# Side-chain swaps in a nanobody against a Streptomyces ankyrin repeat protein

The target was an ankyrin repeat domain-containing protein from Streptomyces, possibly a single domain of it: MDGGADIHQERNGLTLLHHAIDVEIDGHEQSGEPLHVDVTAYLLARGADPRRRSGGGTGISAEHMALMRGHWLATCLVEEWVRTHTEGEGCL

The starting binder was a nanobody (VHH): QVQLQESGGGLVQAGGSLRLSCAASGSISSINYMGWYRQAPGKEREQVAGIARNGLTLYADSVKGRFTISRDNDTVYLQMNSLKPEDTAVYYCAAESFDYYYGGRLYSYWGQGTQVTVSS

The two are predicted to dock like this:
């Protein structure tokens, strides 16, 4: 995870953040276990940008994928992340 | 191969209501998400509201509490209450599918757009 690799590196045309969202929601859907968001949260804390489009700009962002997959925890988390990274200027 | 038919736009006074409808047909089994976008003159197209296959909804901050998206089978509705002049825009229905296993391709289908005009 942290060994000099680009946090936005892609495997199979998708970033680590995309894969985390997929694994989390897929696990919930297939096993019925409670949905969790810990891997997604970790990657955001490590600097992954959820607005970055995969596939060199031709794909979707992890933000968009979370919504499309119905990952309600990731959608809420990313929504708050975006608000705090786009409202950093004198919001009163 | 998805076709989207929009209806329900029009002219309304501020404070009024409109209900937009979008009926999807064609190869709809692969659609993960349907929603509404809008574009006012001179502005970029922005997401207004969306609904995923599992029922998860999302709203732009500017419309929360006033707009409600819902889905009945292959038709998505946008109930717009307490309309304001700044809601004036062309509203587009969109349907999207994402193929995780084939390189993460996004496929998007768009309606022709319906004009919503809110007079003060």
């Amino acid at each position: 995870m942290d060994g000099g690799a680009d946090i936005h590196q892609e495997r199979n045309g998708l970033t680590l953040l995309h894969h985390a969202i997929d694994v989390e929601i897929d696990g919930h859907e297939q096993s019925g276990e409670p949905l969790h968001v810990d891997v997604t949260a970790y990657l955001l804390a490590r600097g992954a940008d959820p607005r970055r489009r995969s596939g060199g700009g031709t794909g979707i962002s992890a933000e968009h994928m979370a919504l499309m997959r119905g990952h309600w925890l990731a959608t809420c988390l990313v929504e708050e992340w975006v608000r705090t990274h786009t409202e950093g200027e004198g919001c009163l | 191969q998805v076709q989207l038919q929009e209806s329900g736009g029009g002219l309304v006074q501020a404070g009024g209501s409109l209900r937009l409808s979008c009926a999807a047909s064609g190869s709809i089994s692969s659609i993960n998400y349907m929603g509404w976008y809008r574009q006012a003159p001179g502005k970029e197209r922005e997401q207004v509201a969306g609904i995923a296959r599992n029922g998860l909804t999302l709203y732009a901050d500017s419309v929360k509490g006033r707009f409600t998206i819902s889905r009945d089978n292959d038709t998505v509705y946008l109930q717009m209450n307490s309309l304001k002049p700044e809601d004036t825009a062309v509203y587009y229905c969109a349907a999207e599918s994402f193929d995780y296993y084939y390189g993460g391709r996004l496929y998007s289908y768009w309606g022709q757009g319906t004009q919503v005009t809110v007079s003060s």

Residues are numbered sequentially along each chain, not by an antibody scheme. All structures, and all gains or losses in binding, were computed rather than measured.

The site combined helices and loops around the target's Leu67 and Met68. The binder's CDR1 lay against these two residues, CDR2 reached toward target Gly70 and Trp72, and CDR3 covered target Leu14, His19, Ile60 and Met65. Each trial altered the baseline, the best design up to that point.

## Trial 1: Ala52 to Phe, Asn54 to Gly

With phenylalanine in place of Ala52 and glycine in place of Asn54, predicted affinity was far lower. In CDR2, Ala52 had grazed target Leu67, Met68 and Gly70, while Asn54 had hydrogen-bonded to the Gly70 backbone. The variant could not be placed reliably on the target. Crowding by the ring or loss of the bond could have been responsible.

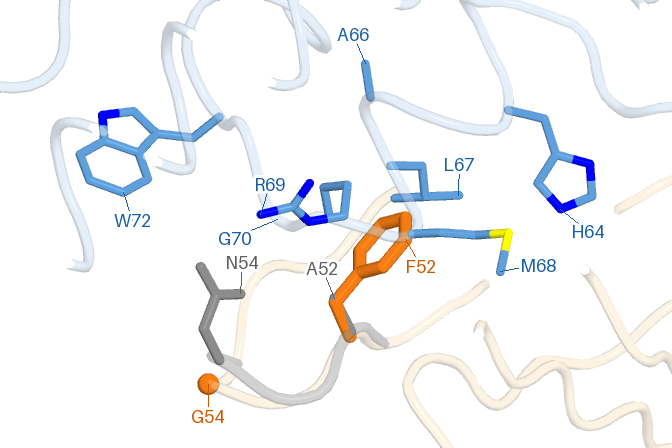
Phe52 and Gly54 laid onto the baseline pose near target Leu67, Met68 and Gly70, with old side chains gray, new ones orange and target residues blue. Each close-up shows one of several predicted models, with close polar atoms joined by dashes; the description keeps to bonds found in a majority of the models.

## Trial 2: Tyr33 to Gln

Glutamine in place of Tyr33 severely impaired predicted binding. This CDR1 ring had rested on target Leu67 and Met68, and no convincing complex emerged without it. A flexible polar amide was probably a poor cover for two hydrophobic side chains.

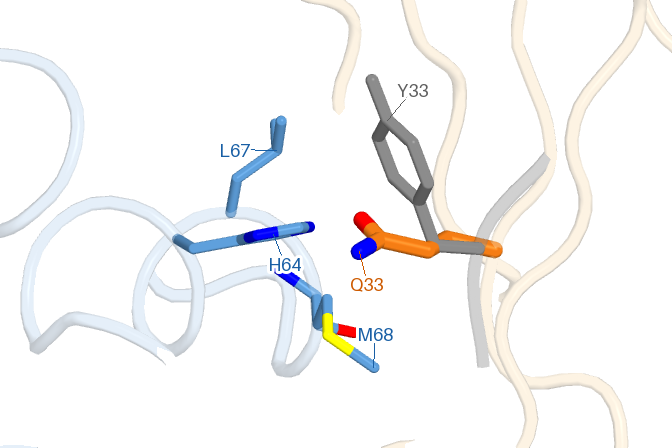
Gln33 laid onto the baseline pose beside target His64, Leu67 and Met68.

## Trial 3: Leu56 to His

The mutant with histidine in place of Leu56 looked like a step backward in the predictions. The CDR2 leucine had nestled against target Gly70, Trp72 and Thr75, and the variant's position was uncertain. This patch may have suited an aliphatic side chain better than a polar ring.

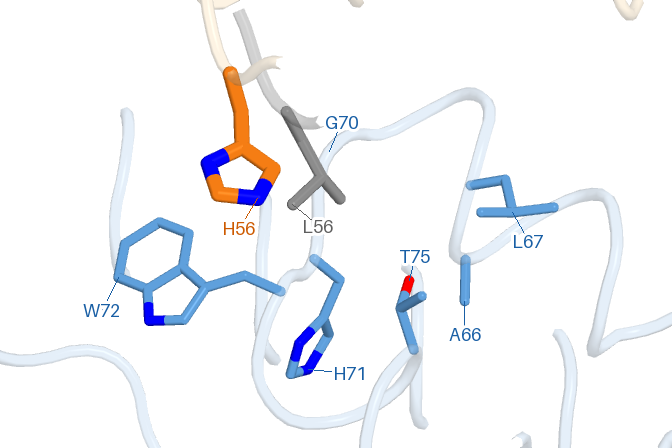
His56 near target Gly70, Trp72 and Thr75.

## Trial 4: Ser97 to Asp, Tyr100 to Glu

With aspartate in place of Ser97 and glutamate in place of Tyr100, the modelled interface became neither stronger nor weaker. In CDR3, residue 97 only brushed target Met68 either way. Tyr100 had contacted target Leu14, Asp22 and Met65 and hydrogen-bonded to His19, whereas glutamate brought a like charge near Asp22. These apparent losses did not explain the even result. The baseline stayed.

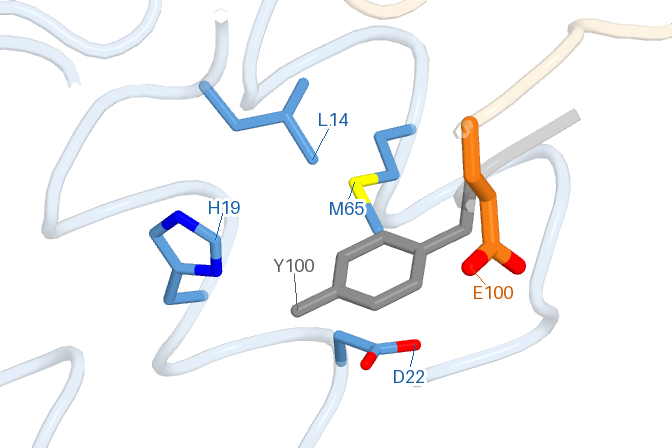
Glu100 among target Leu14, His19, Asp22 and Met65.

## Trial 5: Tyr33 to Pro

With proline in place of Tyr33, computed affinity fell sharply, and no dependable pose was found. Proline is nonpolar but short, and it constrains the backbone. Like glutamine, it probably could not reproduce the broad ring's contact with target Leu67 and Met68.

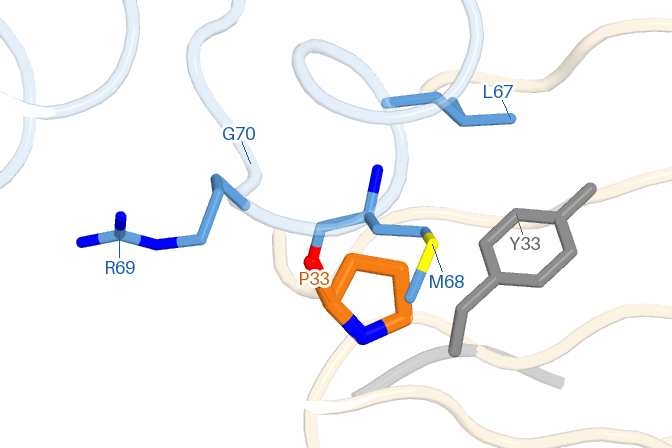
Pro33 near target Leu67 and Met68.

## Trial 6: Tyr33 to His, Phe98 to Leu

Histidine in place of Tyr33, together with leucine in place of Phe98, impaired predicted binding and left the pose unresolved. In CDR3, Phe98 had lain across target Ile60, Met65 and Met68. Both swaps shrank side chains around Met68, plausibly reducing hydrophobic contact, but their effects could not be separated.

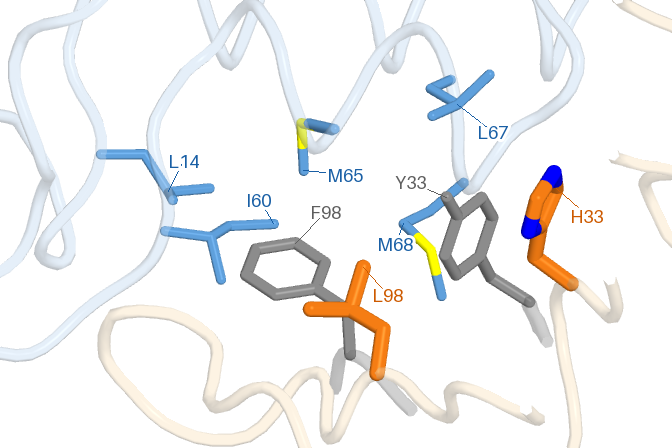
His33 and Leu98 beside target Ile60, Met65, Leu67 and Met68.

## Trial 7: Phe98 to Tyr, Gly104 to Ala

The mutant with tyrosine in place of Phe98 and alanine in place of Gly104 looked like an improvement in the predictions. Tyr98 kept the ring's hydrophobic contacts and added packing and a hydrogen bond with target Arg69. Gly104 had only skimmed target Leu14 and Gly59, whereas Ala104 sat against Ile60 and formed a backbone-to-backbone hydrogen bond with it.

Elsewhere in CDR3, the Gly103 backbone gained a hydrogen bond to target Ser54, and Tyr100 lost its packing against target His19. Either swap may have supplied the benefit, and both entered the baseline.

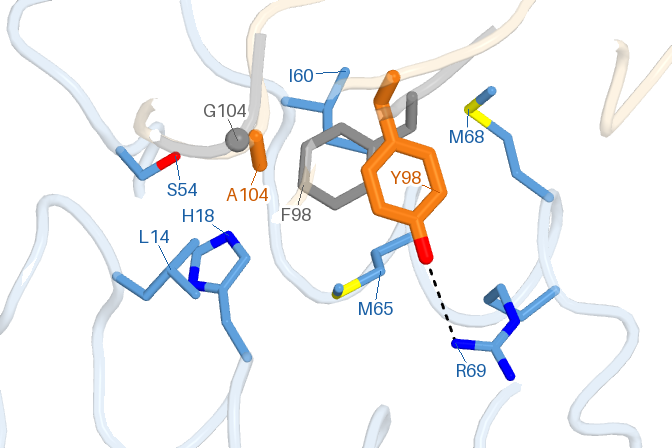
Tyr98 and Ala104 near target Ser54, Ile60, Met65, Met68 and Arg69.

## Trial 8: Glu96 to Tyr, Tyr98 to Phe

With tyrosine in place of Glu96 and phenylalanine in place of Tyr98, the predicted interface became much weaker, with no trustworthy pose. The swaps removed the CDR3 groups that had hydrogen-bonded to target His64 and Arg69. Because the starting design had accommodated Phe98, suspicion fell on position 96, though it was not tested alone.

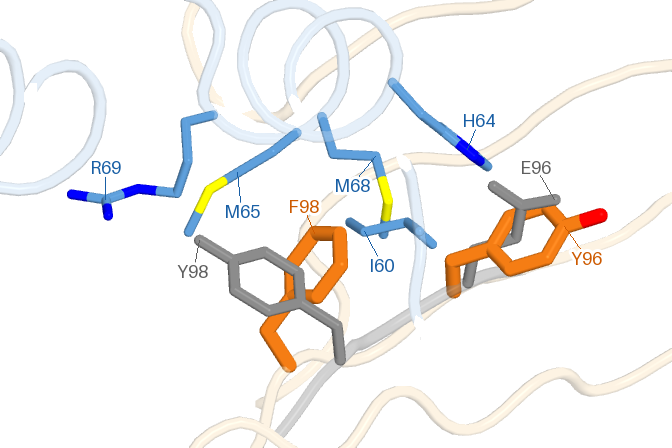
Tyr96 and Phe98 laid onto the baseline pose near target His64, Met68 and Arg69.

## Trial 9: Asn32 to Leu

With leucine in place of Asn32, predicted affinity was higher. The CDR1 asparagine had touched only target Met68, while leucine also reached Arg69. A nonpolar side chain of similar size was probably a better match for methionine and the hydrocarbon stem of arginine. Leu32 joined the baseline.

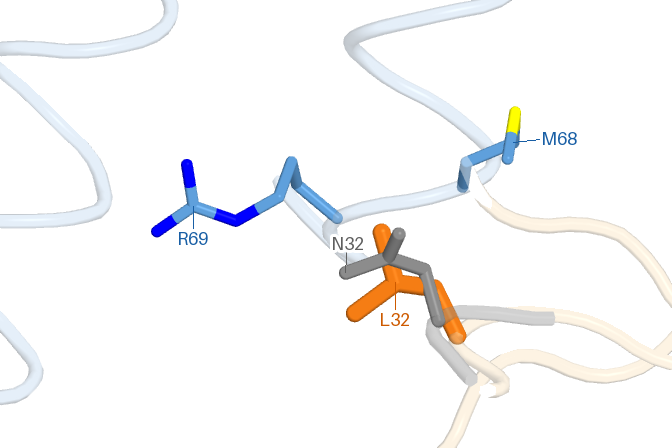
Leu32 beside target Met68 and Arg69.

## Trial 10: Leu32 to Phe, Gly103 to Ser

Phenylalanine in place of Leu32, with serine in place of Gly103, greatly impaired modelled binding and gave no credible complex. The ring may have been too bulky beside target Met68 and Arg69. Alternatively, the backbone bond to target Ser54 may have relied on glycine's conformational freedom.

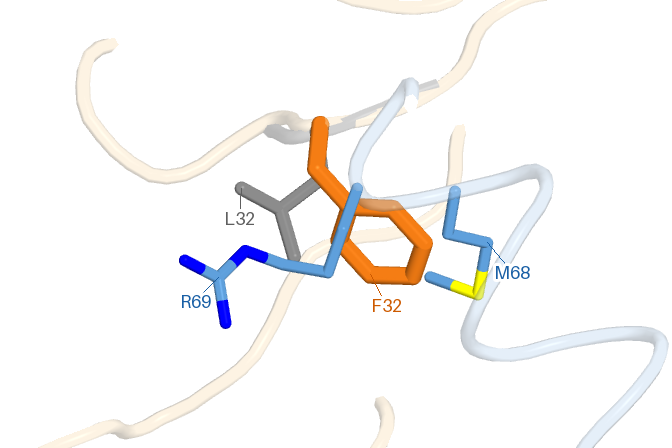
Phe32 laid onto the baseline pose beside target Met68 and Arg69.

## Trial 11: Leu58 to Asn, Ser97 to Tyr

The mutant with asparagine in place of Leu58 and tyrosine in place of Ser97 was a predicted improvement. Residue 58, in CDR2, lay against target Leu67 before and after, and residue 97 still only grazed target Met68. The contacts did not account for the gain. Both swaps were carried forward.

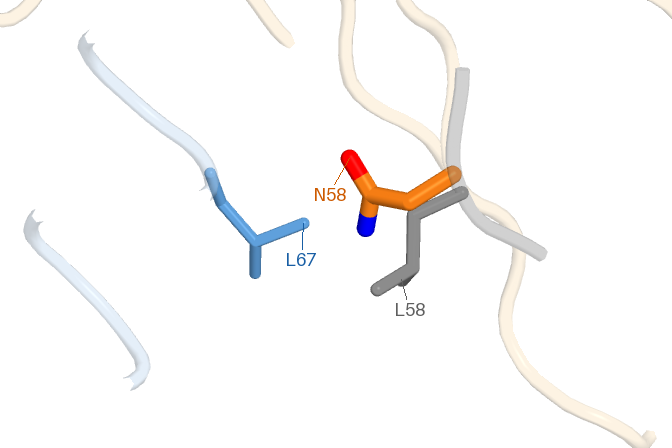
Asn58 beside target Leu67.

## Trial 12: Tyr100 to His, Leu106 to Ile

With histidine in place of Tyr100 and isoleucine in place of Leu106, the computed interface became weaker. Tyr100 had touched target Leu14 and Asp22 and hydrogen-bonded to His19, but histidine merely brushed Asp22 and Arg69. In CDR3, Leu106 had spanned target Ile60, His64 and Met68, while isoleucine retained only Ile60. Either loss could have mattered.

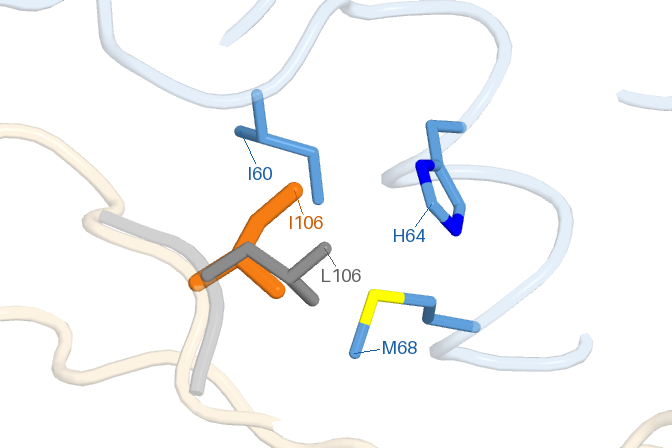
Ile106 near target Ile60, His64 and Met68.

## Trial 13: Leu106 to Val

With valine in place of Leu106, predicted affinity was lower. Like isoleucine, valine kept target Ile60 but lost His64 and Met68. Both residues branch next to the backbone, which suggested that leucine's more distant branch was what let it span the patch.

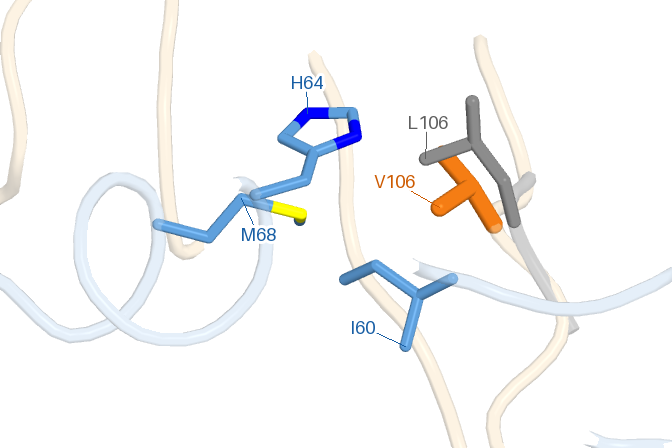
Val106 near target Ile60, His64 and Met68.

## Trial 14: Asn58 to Val, Tyr97 to Leu

Valine in place of Asn58, with leucine in place of Tyr97, badly impaired predicted binding, and the binder could not be positioned with confidence. Asn58 had touched target Leu67, and Tyr97 had scarcely reached target Met68. These modest contacts offered no clear explanation for so large a drop.

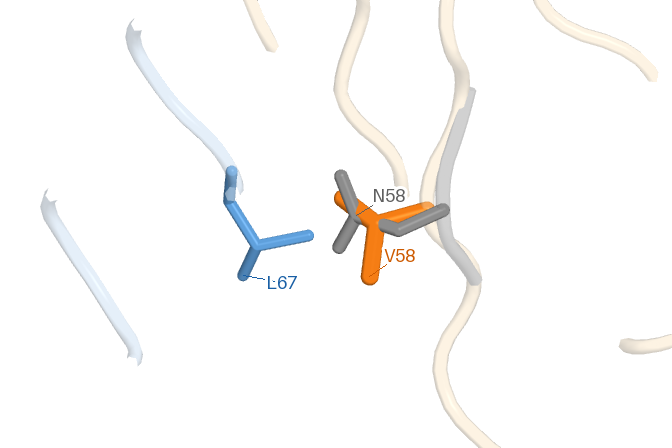
Val58 laid onto the baseline pose beside target Leu67.

## Trial 15: Leu32 to Tyr, Ala104 to Ile

The mutant with tyrosine in place of Leu32 and isoleucine in place of Ala104 looked like a setback in the predictions. Tyr32 touched target Met68 and Arg69, where leucine by now touched only Met68. Ile104 kept alanine's interactions with target Ile60, added Leu14, His18 and Met65, and hydrogen-bonded through its backbone to Ser54.

Meanwhile, hydrogen bonds shifted: the binder's Tyr100 switched from target His19 to Asp22, and Gly103 from target Ser54 to the Asn12 backbone. The added bulk may have pushed CDR3 into a less favorable fit despite the new contacts.

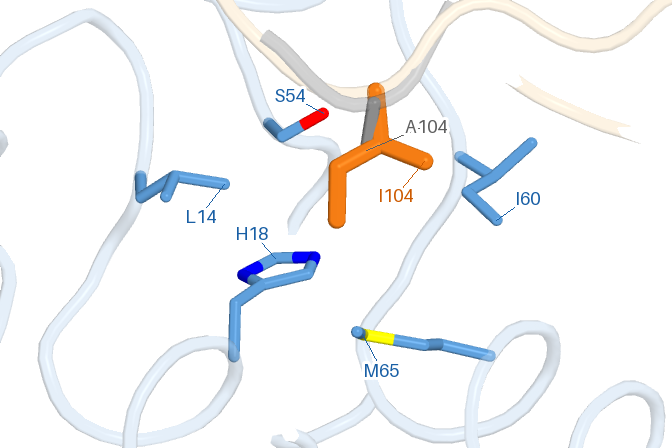
Ile104 among target Leu14, His18, Ser54, Ile60 and Met65.

## Trial 16: Leu32 to Arg, Leu106 to Ile

With arginine in place of Leu32 and isoleucine in place of Leu106, the predicted interface became far weaker, and no reliable pose remained. Both leucines had contacted target Met68. Isoleucine had shed that contact in trial 12, and arginine may have added repulsion from target Arg69.

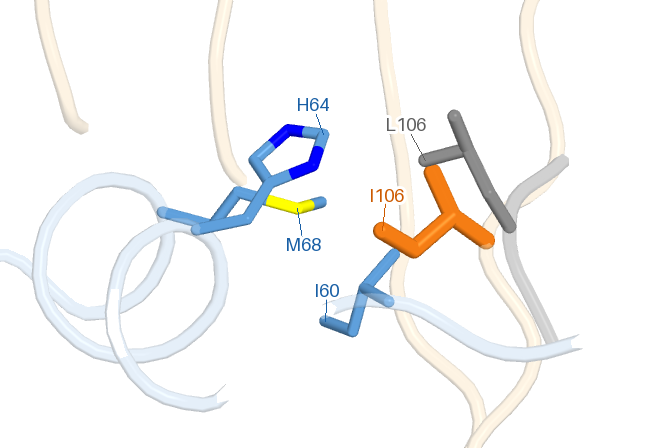
Ile106 laid onto the baseline pose near target Ile60, His64 and Met68.

## Trial 17: Leu32 to Val, Tyr100 to Arg

With valine in place of Leu32 and arginine in place of Tyr100, computed affinity was lower. Valine preserved contact with target Met68. Arg100 formed salt bridges with target Asp22 and Asp26, but gave up Leu14 and His19 and approached the positively charged Arg69. Those costs may have outweighed the salt bridges, although valine could also have contributed.

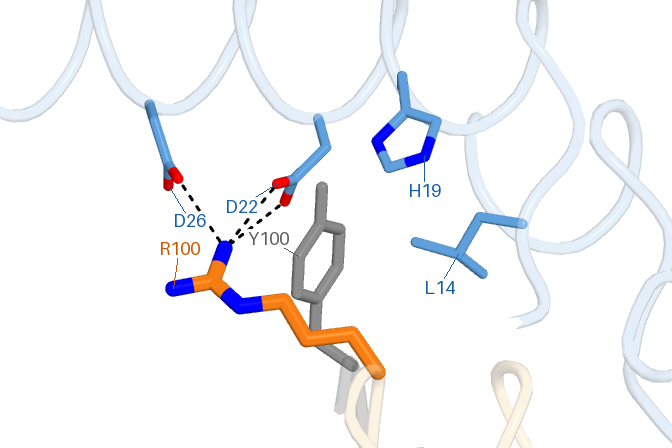
Arg100 near target Leu14, His19, Asp22 and Asp26.

## Trial 18: Asn58 to Asp, Tyr98 to Ala

Aspartate in place of Asn58, with alanine in place of Tyr98, strongly impaired predicted binding and left the pose in doubt. Alanine removed the ring that had covered target Ile60, Met65 and Met68, along with its bond to Arg69. Aspartate also introduced a charge at a position beside hydrophobic target Leu67. Either could have been costly.

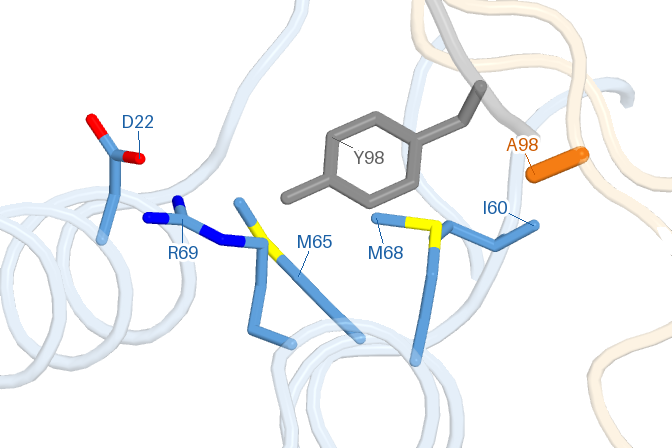
Ala98 near target Ile60, Met65, Met68 and Arg69.

## The final design

The best design came from trial 11 and carried Leu32, Asn58, Tyr97, Tyr98 and Ala104. It was predicted to bind far better than the start, with moderate confidence in the modelled interface.

Final sequence: QVQLQESGGGLVQAGGSLRLSCAASGSISSILYMGWYRQAPGKEREQVAGIARNGLTNYADSVKGRFTISRDNDTVYLQMNSLKPEDTAVYYCAAEYYDYYYGARLYSYWGQGTQVTVSS

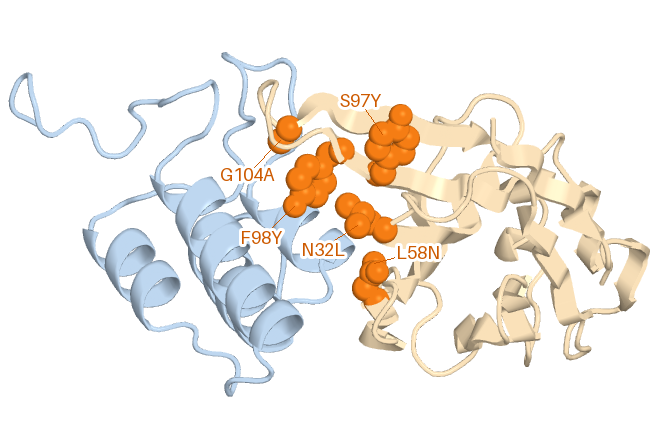
The whole final complex, with the target pale blue, the binder pale orange and side chains that differ from the start as orange spheres.

## What this target wants from a binder

The predictions favored hydrophobic cover around the target's Ile60, Met65, Leu67 and Met68. Single swaps supported a medium-sized nonpolar residue at binder position 32, a broad aromatic ring at 33 and leucine at 106, plus leucine at 56 against target Trp72. Paired swaps suggested tyrosine at 98, combining packing with a bond to target Arg69, and a small residue at 104.

The favored design also made hydrogen bonds from Asn54, Glu96, Tyr100 and Gly103 to the target's Gly70, His64, His19 and Ser54, respectively. Their individual worth was untested, and Tyr100 was replaced in one pair without predicted loss. Asn58 and Tyr97 were favored together, for no evident reason.

The predictions argued against glutamine or proline at 33, histidine at 56 and early branching at 106. Less directly, they discouraged losing the ring at 98, adding bulk at 32, 52 or 104, and placing positive charge near target Arg69. Extra contacts or salt bridges did not guarantee better predicted binding.